# Refining an antibody Fv against a Rho-binding antiterminator

The target is the Rho-binding antiterminator from Marinobacter.

Target sequence: MAGAKPFLETSLRSKLTRYILQQQMVELVYRDASGQVQVVHSRIRDLFTRPGGDFLALDKGVLLAVDHILIIDGQNLNAY

Starting Fv, with heavy and light chains each numbered sequentially: VH: QITLKESGPTLVKPTQTLTLTCTVSGFSLNYQSVHWIRQPPGKALEWLGVIYGGDFVAYNAAFMSRLTITKDNSKNQVVLTMNNMDPVDTATYYCARYNGSTFRLEYWGQGTLVTVSS VL: DIQMTQSPSSLSASVGDRVTITCKASQDLSEGTAWYQQKPGKAPKLLIYDTSDRFTGVPDRFSGSGYGTDFTFTISSLQPEDIATYFCQQNVKTPATFGQGTKLEIK

Structure prediction before any mutation:
Amino acid sequence: MAGAKPFLETSLRSKLTRYILQQQMVELVYRDASGQVQVVHSRIRDLFTRPGGDFLALDKGVLLAVDHILIIDGQNLNAY
Amino acid sequence: QITLKESGPTLVKPTQTLTLTCTVSGFSLNYQSVHWIRQPPGKALEWLGVIYGGDFVAYNAAFMSRLTITKDNSKNQVVLTMNNMDPVDTATYYCARYNGSTFRLEYWGQGTLVTVSS
Amino acid sequence: DIQMTQSPSSLSASVGDRVTITCKASQDLSEGTAWYQQKPGKAPKLLIYDTSDRFTGVPDRFSGSGYGTDFTFTISSLQPEDIATYFCQQNVKTPATFGQGTKLEIK
């Protein structure tokens, strides 16, 4: 219950869509495959769904699984 | 206004643990990140790590085996701990915060020189 | 890690000269560089971000350009107060990394 958030809730999808439409540089804090916290600064190009969940497409073809993202542009996704 | 200030020992012996405190004012550690950066004399700046409002910490992999960043939001303090200090760790240590518009380090402390020698 | 290789390491020029400093990234950054000025004993000051945008209050003589891996910082007409070390930065991904710096002196 605590710490789990619904993926693709309307408010989260709306926030991600705004970042995509604005095409501005944002800070993304995420956990990589080794469990380490990493930071990238990129525009969000797209949001799409595949087996295993939703993904963000960033600059230079980089893909991030949304459920690995901790903070977008200073907003803690765990608080959803 | 936004301020950051580093405090701690200026002389540390090899193998000892360094503890530096960054005291902040003018913003909340609940929501804002704080970075640690160092600069060895005459050398390039080295980014050490960042602690976020949600207590997530990203470390430079080169230091993460001996580096810990923690904070106390109620005391407006961010703490850097670095184990097993060596003379090559002699540097000016800064805490800093991004400008929210540029994602670049605009708000810096004055820095504190830490010398590691026997 | 993304390495930032800066050149030259030092530069001596006269007041009024055009000064150019370059920075090469080991990976494609697109437009993710910044430039800082650092005077002795002081913390760095941000001059240029997002490759070419001047930070607030930065004089027009300072500019930046580039894309991908090759970036340039220019002072169009060197002034006496521009004596400092200049360095580039990327923070596109962890860890943020900095160029080695260019020490600029006035002849």

All structures here are computed, so every binding outcome is a prediction rather than a measurement.

## Round 1: light G32Y

Light G32, in CDR-L1, has no lasting contact with the target. How does a tyrosine here compare with the parent, meaning the best design so far?

Result: The variant comes out behind in the prediction, and the starting design remains the parent. No reliable bound arrangement emerges. A large ring may be hard to accommodate where the loop has only glycine.

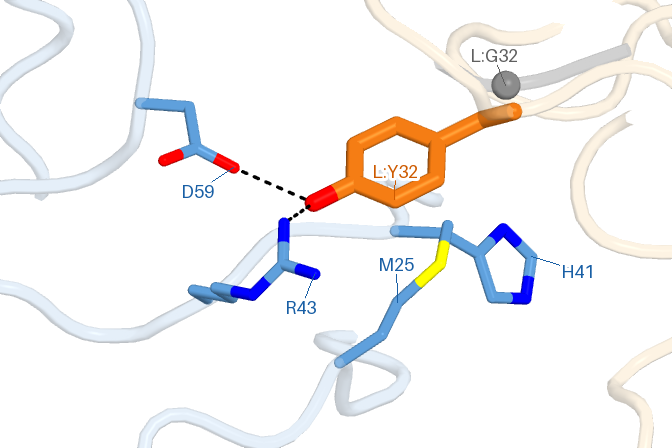
Light G32Y, with the old residue in gray, the new side chain in orange and target M25, H41, R43 and D59 in blue. Each close-up shows one of several predicted models, with close polar atoms joined by dashes; the description keeps to bonds found in a majority of the models.

## Round 2: heavy G54I + heavy A58S

In CDR-H2, heavy G54 grazes target N76, and heavy A58 rests against target V37. What happens with a branched isoleucine at the first position and a polar serine at the second?

Result: The modelled interface deteriorates sharply, and both replacements are dropped. The antibody can no longer be placed with confidence. Isoleucine could strain the loop, or serine could be a poor partner for valine, but the effects cannot be separated.

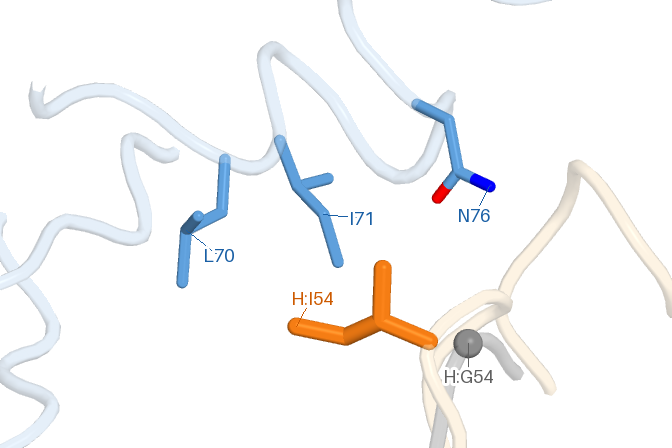
Heavy G54I, shown with target L70, I71 and N76.

## Round 3: heavy Y52L + light E31K

Heavy Y52, in CDR-H2, lies against target E27, V29, V39 and I71. Light E31, in CDR-L1, forms a salt bridge with target R43. What follows from shrinking the first and reversing the charge of the second?

Result: This pair comes out far behind in the prediction, so the parent stays. With no dependable pose to inspect, reduced packing and repulsion from target R43 are only possible explanations.

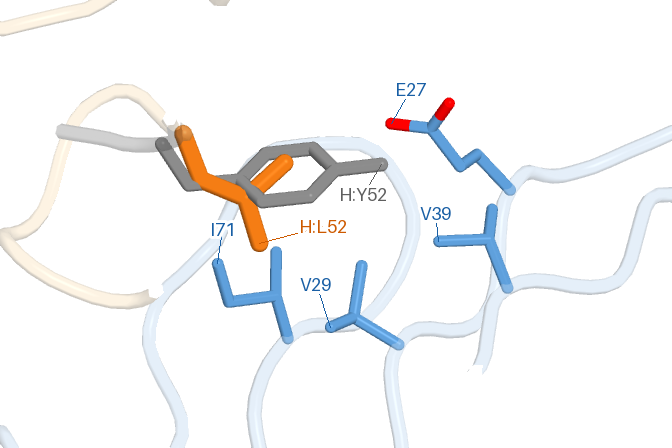
Heavy Y52L overlaid on the parent's pose, with target E27, V29, V39 and I71.

## Round 4: heavy F103L

The ring of heavy F103, in CDR-H3, presses against target V26, E27 and H41. Can leucine, also hydrophobic, do the same job?

Result: The modelled interface deteriorates greatly, leaving the binding geometry uncertain, and phenylalanine is retained. Because this replacement stands alone, it suggests that this parent depends on the broad, flat ring as well as its hydrophobicity.

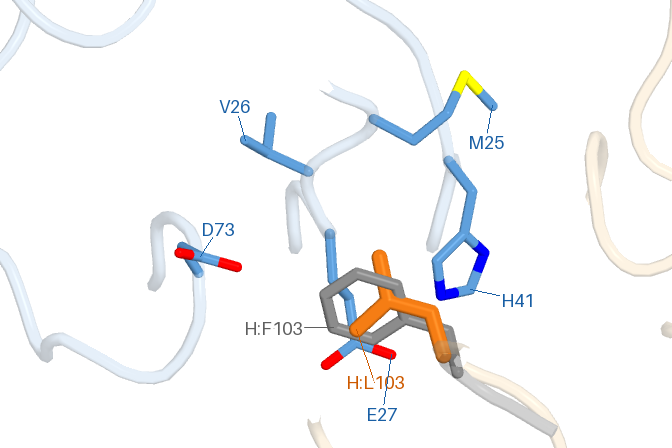
Heavy F103L overlaid on the parent's pose, with target V26, E27 and H41.

## Round 5: heavy G54E + heavy F103L

Heavy G54 only brushes target N76, while heavy F103 meets target V26, E27 and H41. How does the leucine fare alongside a new negative charge in CDR-H2?

Result: Again the variant comes out far behind in the prediction and is discarded. It has no trustworthy pose. Losing the ring is probably enough to explain this, so little can be concluded about the glutamate.

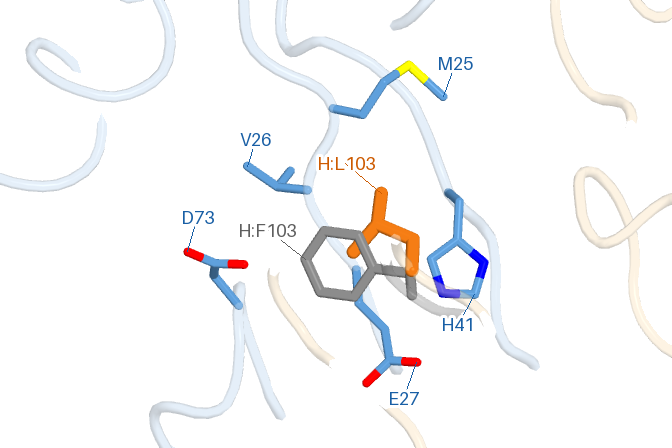
Heavy F103L from this pair, laid onto the parent's pose with target M25, V26, E27 and H41.

## Round 6: heavy Y52L + light V92Y

Heavy Y52 covers target E27, V29, V39 and I71. Light V92, in CDR-L3, shares a backbone-to-backbone hydrogen bond with target H41. What if the heavy chain loses a tyrosine and the light chain gains one?

Result: The modelled interface improves, and this variant becomes the parent. Heavy L52 touches just target V29 and V39. Light Y92 keeps the backbone bond and adds packing against target V40 and H41.

Nearby, light K93 now meets target V40, and light T94 gains a hydrogen bond to target Q38 and packing against V39. Light S30 loses its hydrogen bond to target K60, and light N91 its packing against H41. A closer fit of CDR-L3 along this target strand plausibly outweighs the losses, though neither replacement is tested alone.

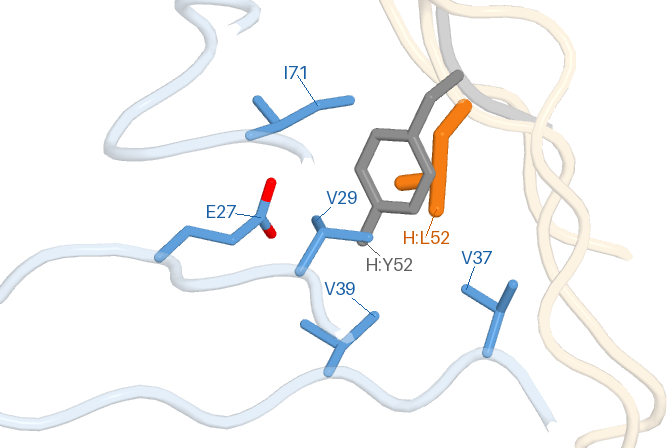
Heavy Y52L, shown with target E27, V29, V37, V39 and I71.

## Round 7: heavy F103I + light Y92M

Heavy F103 now sits against target M25, V26 and H41. Light Y92 contacts target V40 and H41 and bonds to the H41 backbone. Can nonaromatic hydrophobic residues stand in for both rings?

Result: The prediction puts this variant far behind, and the parent keeps both rings. No convincing complex is found. Isoleucine and methionine may lack the flat surfaces that fit around target H41, but either could be responsible.

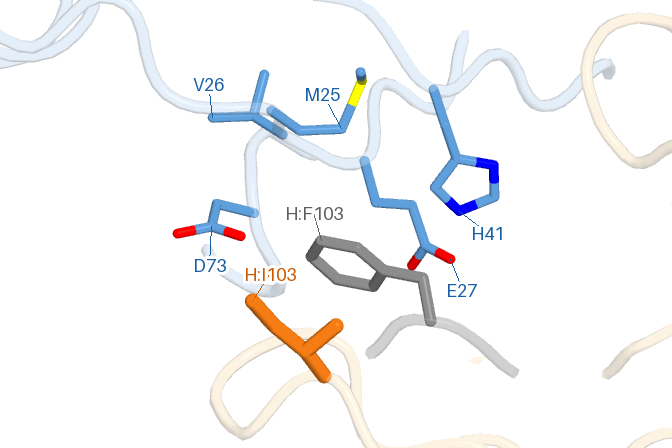
Heavy F103I overlaid on the parent's pose, with target M25, V26 and H41.

## Round 8: heavy F103L + light E31K

Heavy F103 contacts target M25, V26 and H41, whereas light E31 now only skims M25 and H41. How do leucine and lysine behave together in this parent?

Result: The variant comes out about level in the prediction and is not adopted. Heavy L103 and light K31 both lie against target M25 and H41. Lysine's long hydrocarbon stem may compensate for the smaller leucine, or the replacements from round 6 may make the ring less essential. The cost of heavy F103L appears to depend on its surroundings.

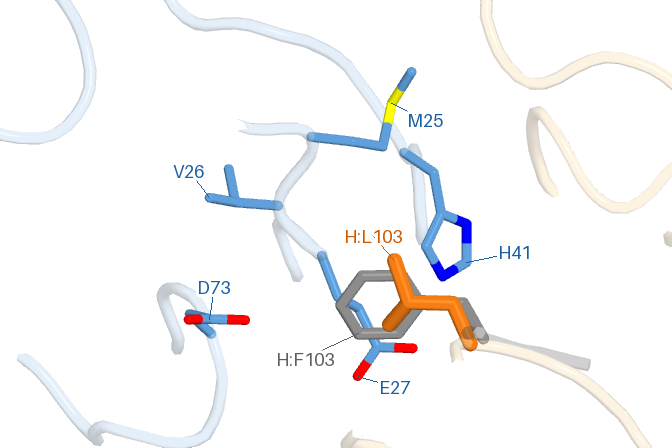
Heavy F103L, shown with target M25, V26, E27 and H41.

## Round 9: heavy A58M + heavy F103H

Heavy A58 touches target V37, and heavy F103 touches target M25, V26 and H41. What comes of a longer side chain at the first position and a more polar ring at the second?

Result: The modelled interface deteriorates severely, so neither replacement is kept. The antibody's placement is unresolved. Methionine might crowd target V37, and histidine might suit the nonpolar M25 and V26 poorly.

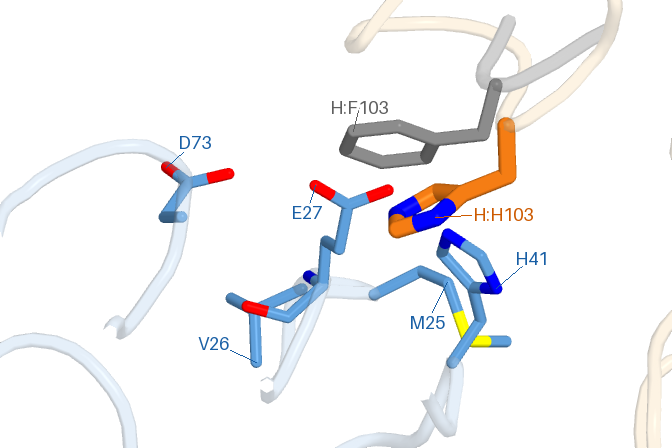
Heavy F103H overlaid on the parent's pose, with target M25, V26 and H41.

## Round 10: light S30H

Light S30, in CDR-L1, sits against target D59. What does histidine do in place of this small residue?

Result: Histidine comes out far behind in the prediction, and serine stays. There is no reliable pose, so contacts cannot explain the loss or show that size is the cause.

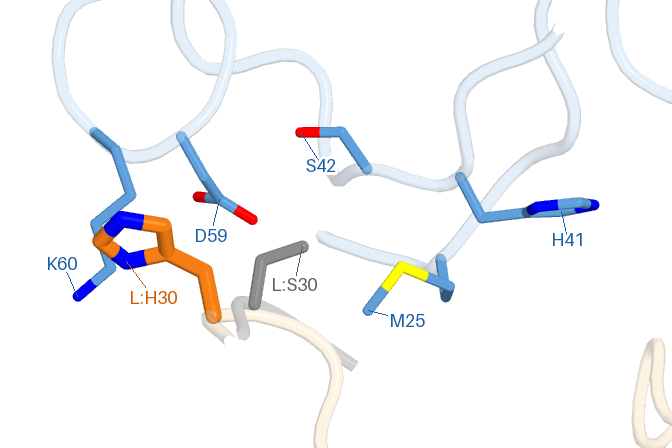
Light S30H overlaid on the parent's pose, with target H41, D59 and K60.

## Round 11: heavy F56I + light E31I

Heavy F56, in CDR-H2, covers target V37, L70 and I71. Light E31 makes only glancing contact with target M25 and H41. How does isoleucine fare at both positions?

Result: The pair comes out ahead in the prediction and is carried into the new parent. Heavy I56 reaches the same hydrophobic patch as the ring did. Light I31 settles against target M25 and H41, and heavy Y98 gains packing against target E27. A nonpolar side chain probably suits target M25 better than glutamate does, although the gain belongs to the two replacements together.

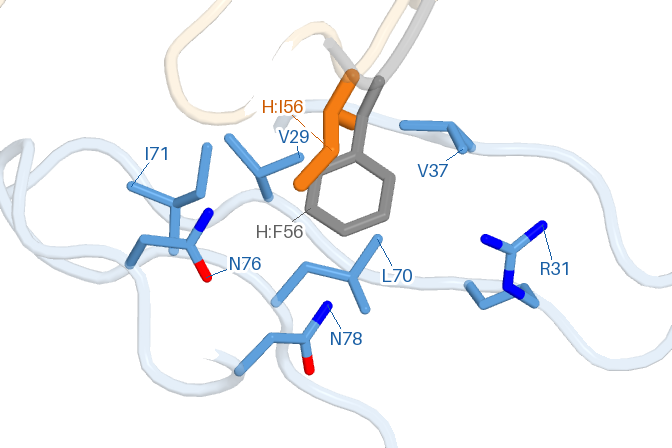
Heavy F56I, shown with target V37, L70 and I71.

## Round 12: heavy Y98H + light S30Y

Heavy Y98, in CDR-H3, both packs against and hydrogen-bonds to target E27 and H41. Light S30 does the same with target D59. What happens when the first shrinks and the second grows?

Result: The modelled interface holds roughly steady, and the parent is unchanged. Heavy H98 keeps only the bond to target E27. Light Y30 leans on target D59 and K60 without serine's hydrogen bond. Heavy S101 gains contact with target V26 and a backbone hydrogen bond to H41, while heavy F103 trades target M25 and V26 for V39. Gains and losses seem to cancel.

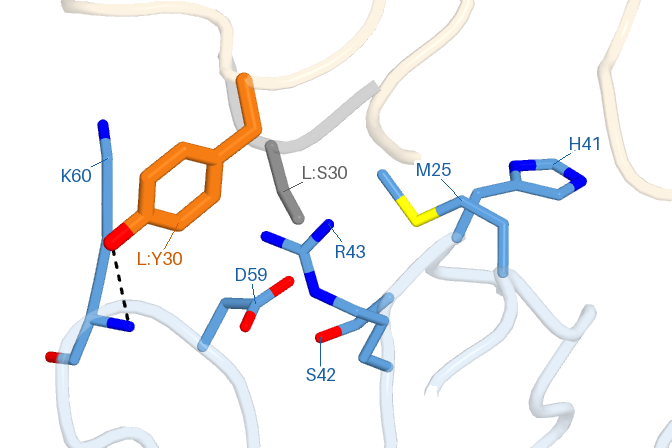
Light S30Y, shown with target H41, D59 and K60.

## Round 13: light N91T + light Y92V

Both CDR-L3 residues hydrogen-bond to target H41 through their backbones, and light Y92 also rests on target V40. What is the effect of introducing threonine and restoring the original valine?

Result: The variant comes out behind in the prediction and is set aside. Both backbone bonds survive, but light V92 lacks the contact with target V40. Light S30 also loses its hold on target D59, and light I31 on target M25. This fits a role for the tyrosine in seating the light chain, though threonine may contribute to the loss.

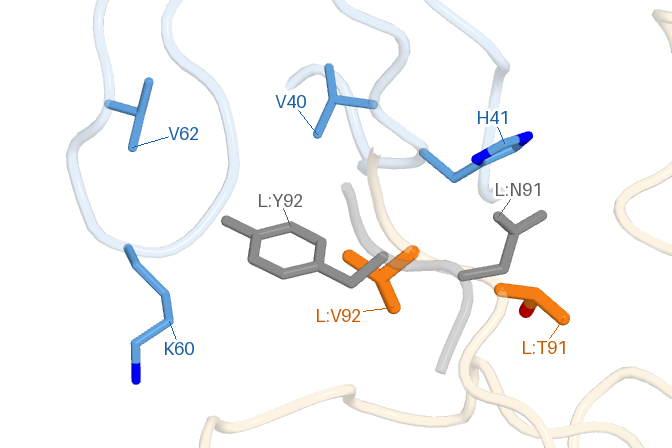
Light N91T + light Y92V, shown with target V40, H41, K60 and V62.

## Round 14: heavy L52K + heavy I56T

Heavy L52 touches target V29, and heavy I56 touches target V37, L70 and I71. How does this hydrophobic area respond to a charged residue and a polar one?

Result: The prediction shows little difference, so the parent stands. Heavy K52 forms a salt bridge with target E27 and lies along V29 and I71, while heavy T56 retains only target V37. The lysine's new contacts may offset the packing that threonine gives up.

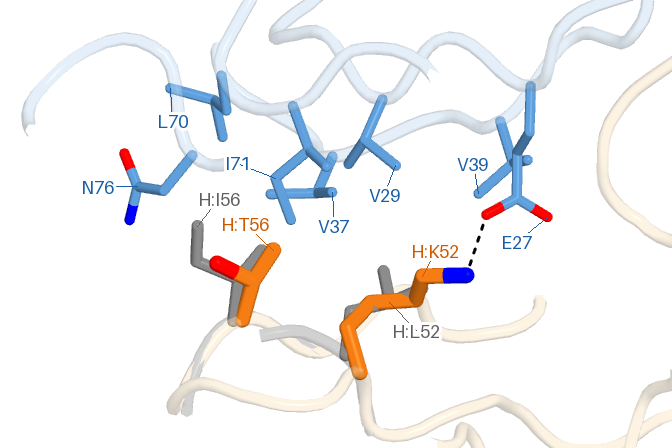
Heavy L52K + heavy I56T, shown with target E27, V29, V37, L70 and I71.

## Round 15: heavy T102I

Heavy T102, in CDR-H3, makes no persistent contact with the target. Does an isoleucine here matter?

Result: Isoleucine comes out ahead in the prediction and is kept. It has no stable target contact either, so the contacts do not explain the gain. An effect on the loop's shape beside heavy F103 is one possibility.

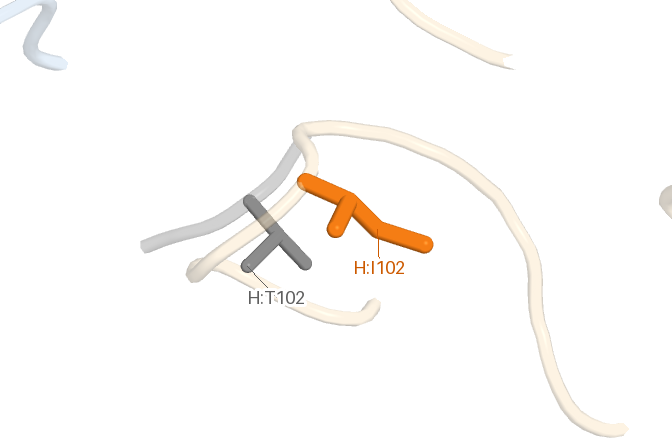
Heavy T102I, with no target residue near enough to be drawn.

## The final design and what the target wants

The best design carries heavy Y52L + F56I + T102I and light E31I + V92Y. It comes out far ahead of the start in the prediction, with a confidently modelled interface.

Final sequence: VH: QITLKESGPTLVKPTQTLTLTCTVSGFSLNYQSVHWIRQPPGKALEWLGVILGGDIVAYNAAFMSRLTITKDNSKNQVVLTMNNMDPVDTATYYCARYNGSIFRLEYWGQGTLVTVSS VL: DIQMTQSPSSLSASVGDRVTITCKASQDLSIGTAWYQQKPGKAPKLLIYDTSDRFTGVPDRFSGSGYGTDFTFTISSLQPEDIATYFCQQNYKTPATFGQGTKLEIK

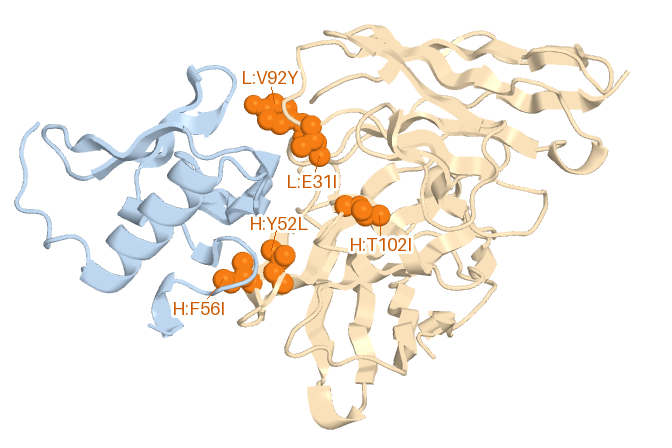
The final complex, with the target in pale blue, the antibody in pale orange and side chains that differ from the start as orange spheres.

The predictions favor a binder that follows the target strand from Q38 to H41. Light N91, Y92 and T94 supply backbone hydrogen bonds there, while light Y92, preferably aromatic, joins light K93 against target V40. Around target M25, E27 and H41, the favored combination is a nonpolar ring at heavy 103, a hydrogen-bonding ring at heavy 98 and a hydrophobic side chain at light 31. Light S30 adds a hydrogen bond to target D59.

On the patch formed by target V29, V37, L70 and I71, aliphatic residues at heavy 52 and 56 appear sufficient, with a small alanine at heavy 58. Isoleucine is favored at heavy 102 despite its lack of steady contact.

The predictions argue against tyrosine at light 32, histidine at light 30 and, less conclusively, replacing heavy G54 or A58. They also discourage giving up heavy F103, since variants without it at best draw level with their parent.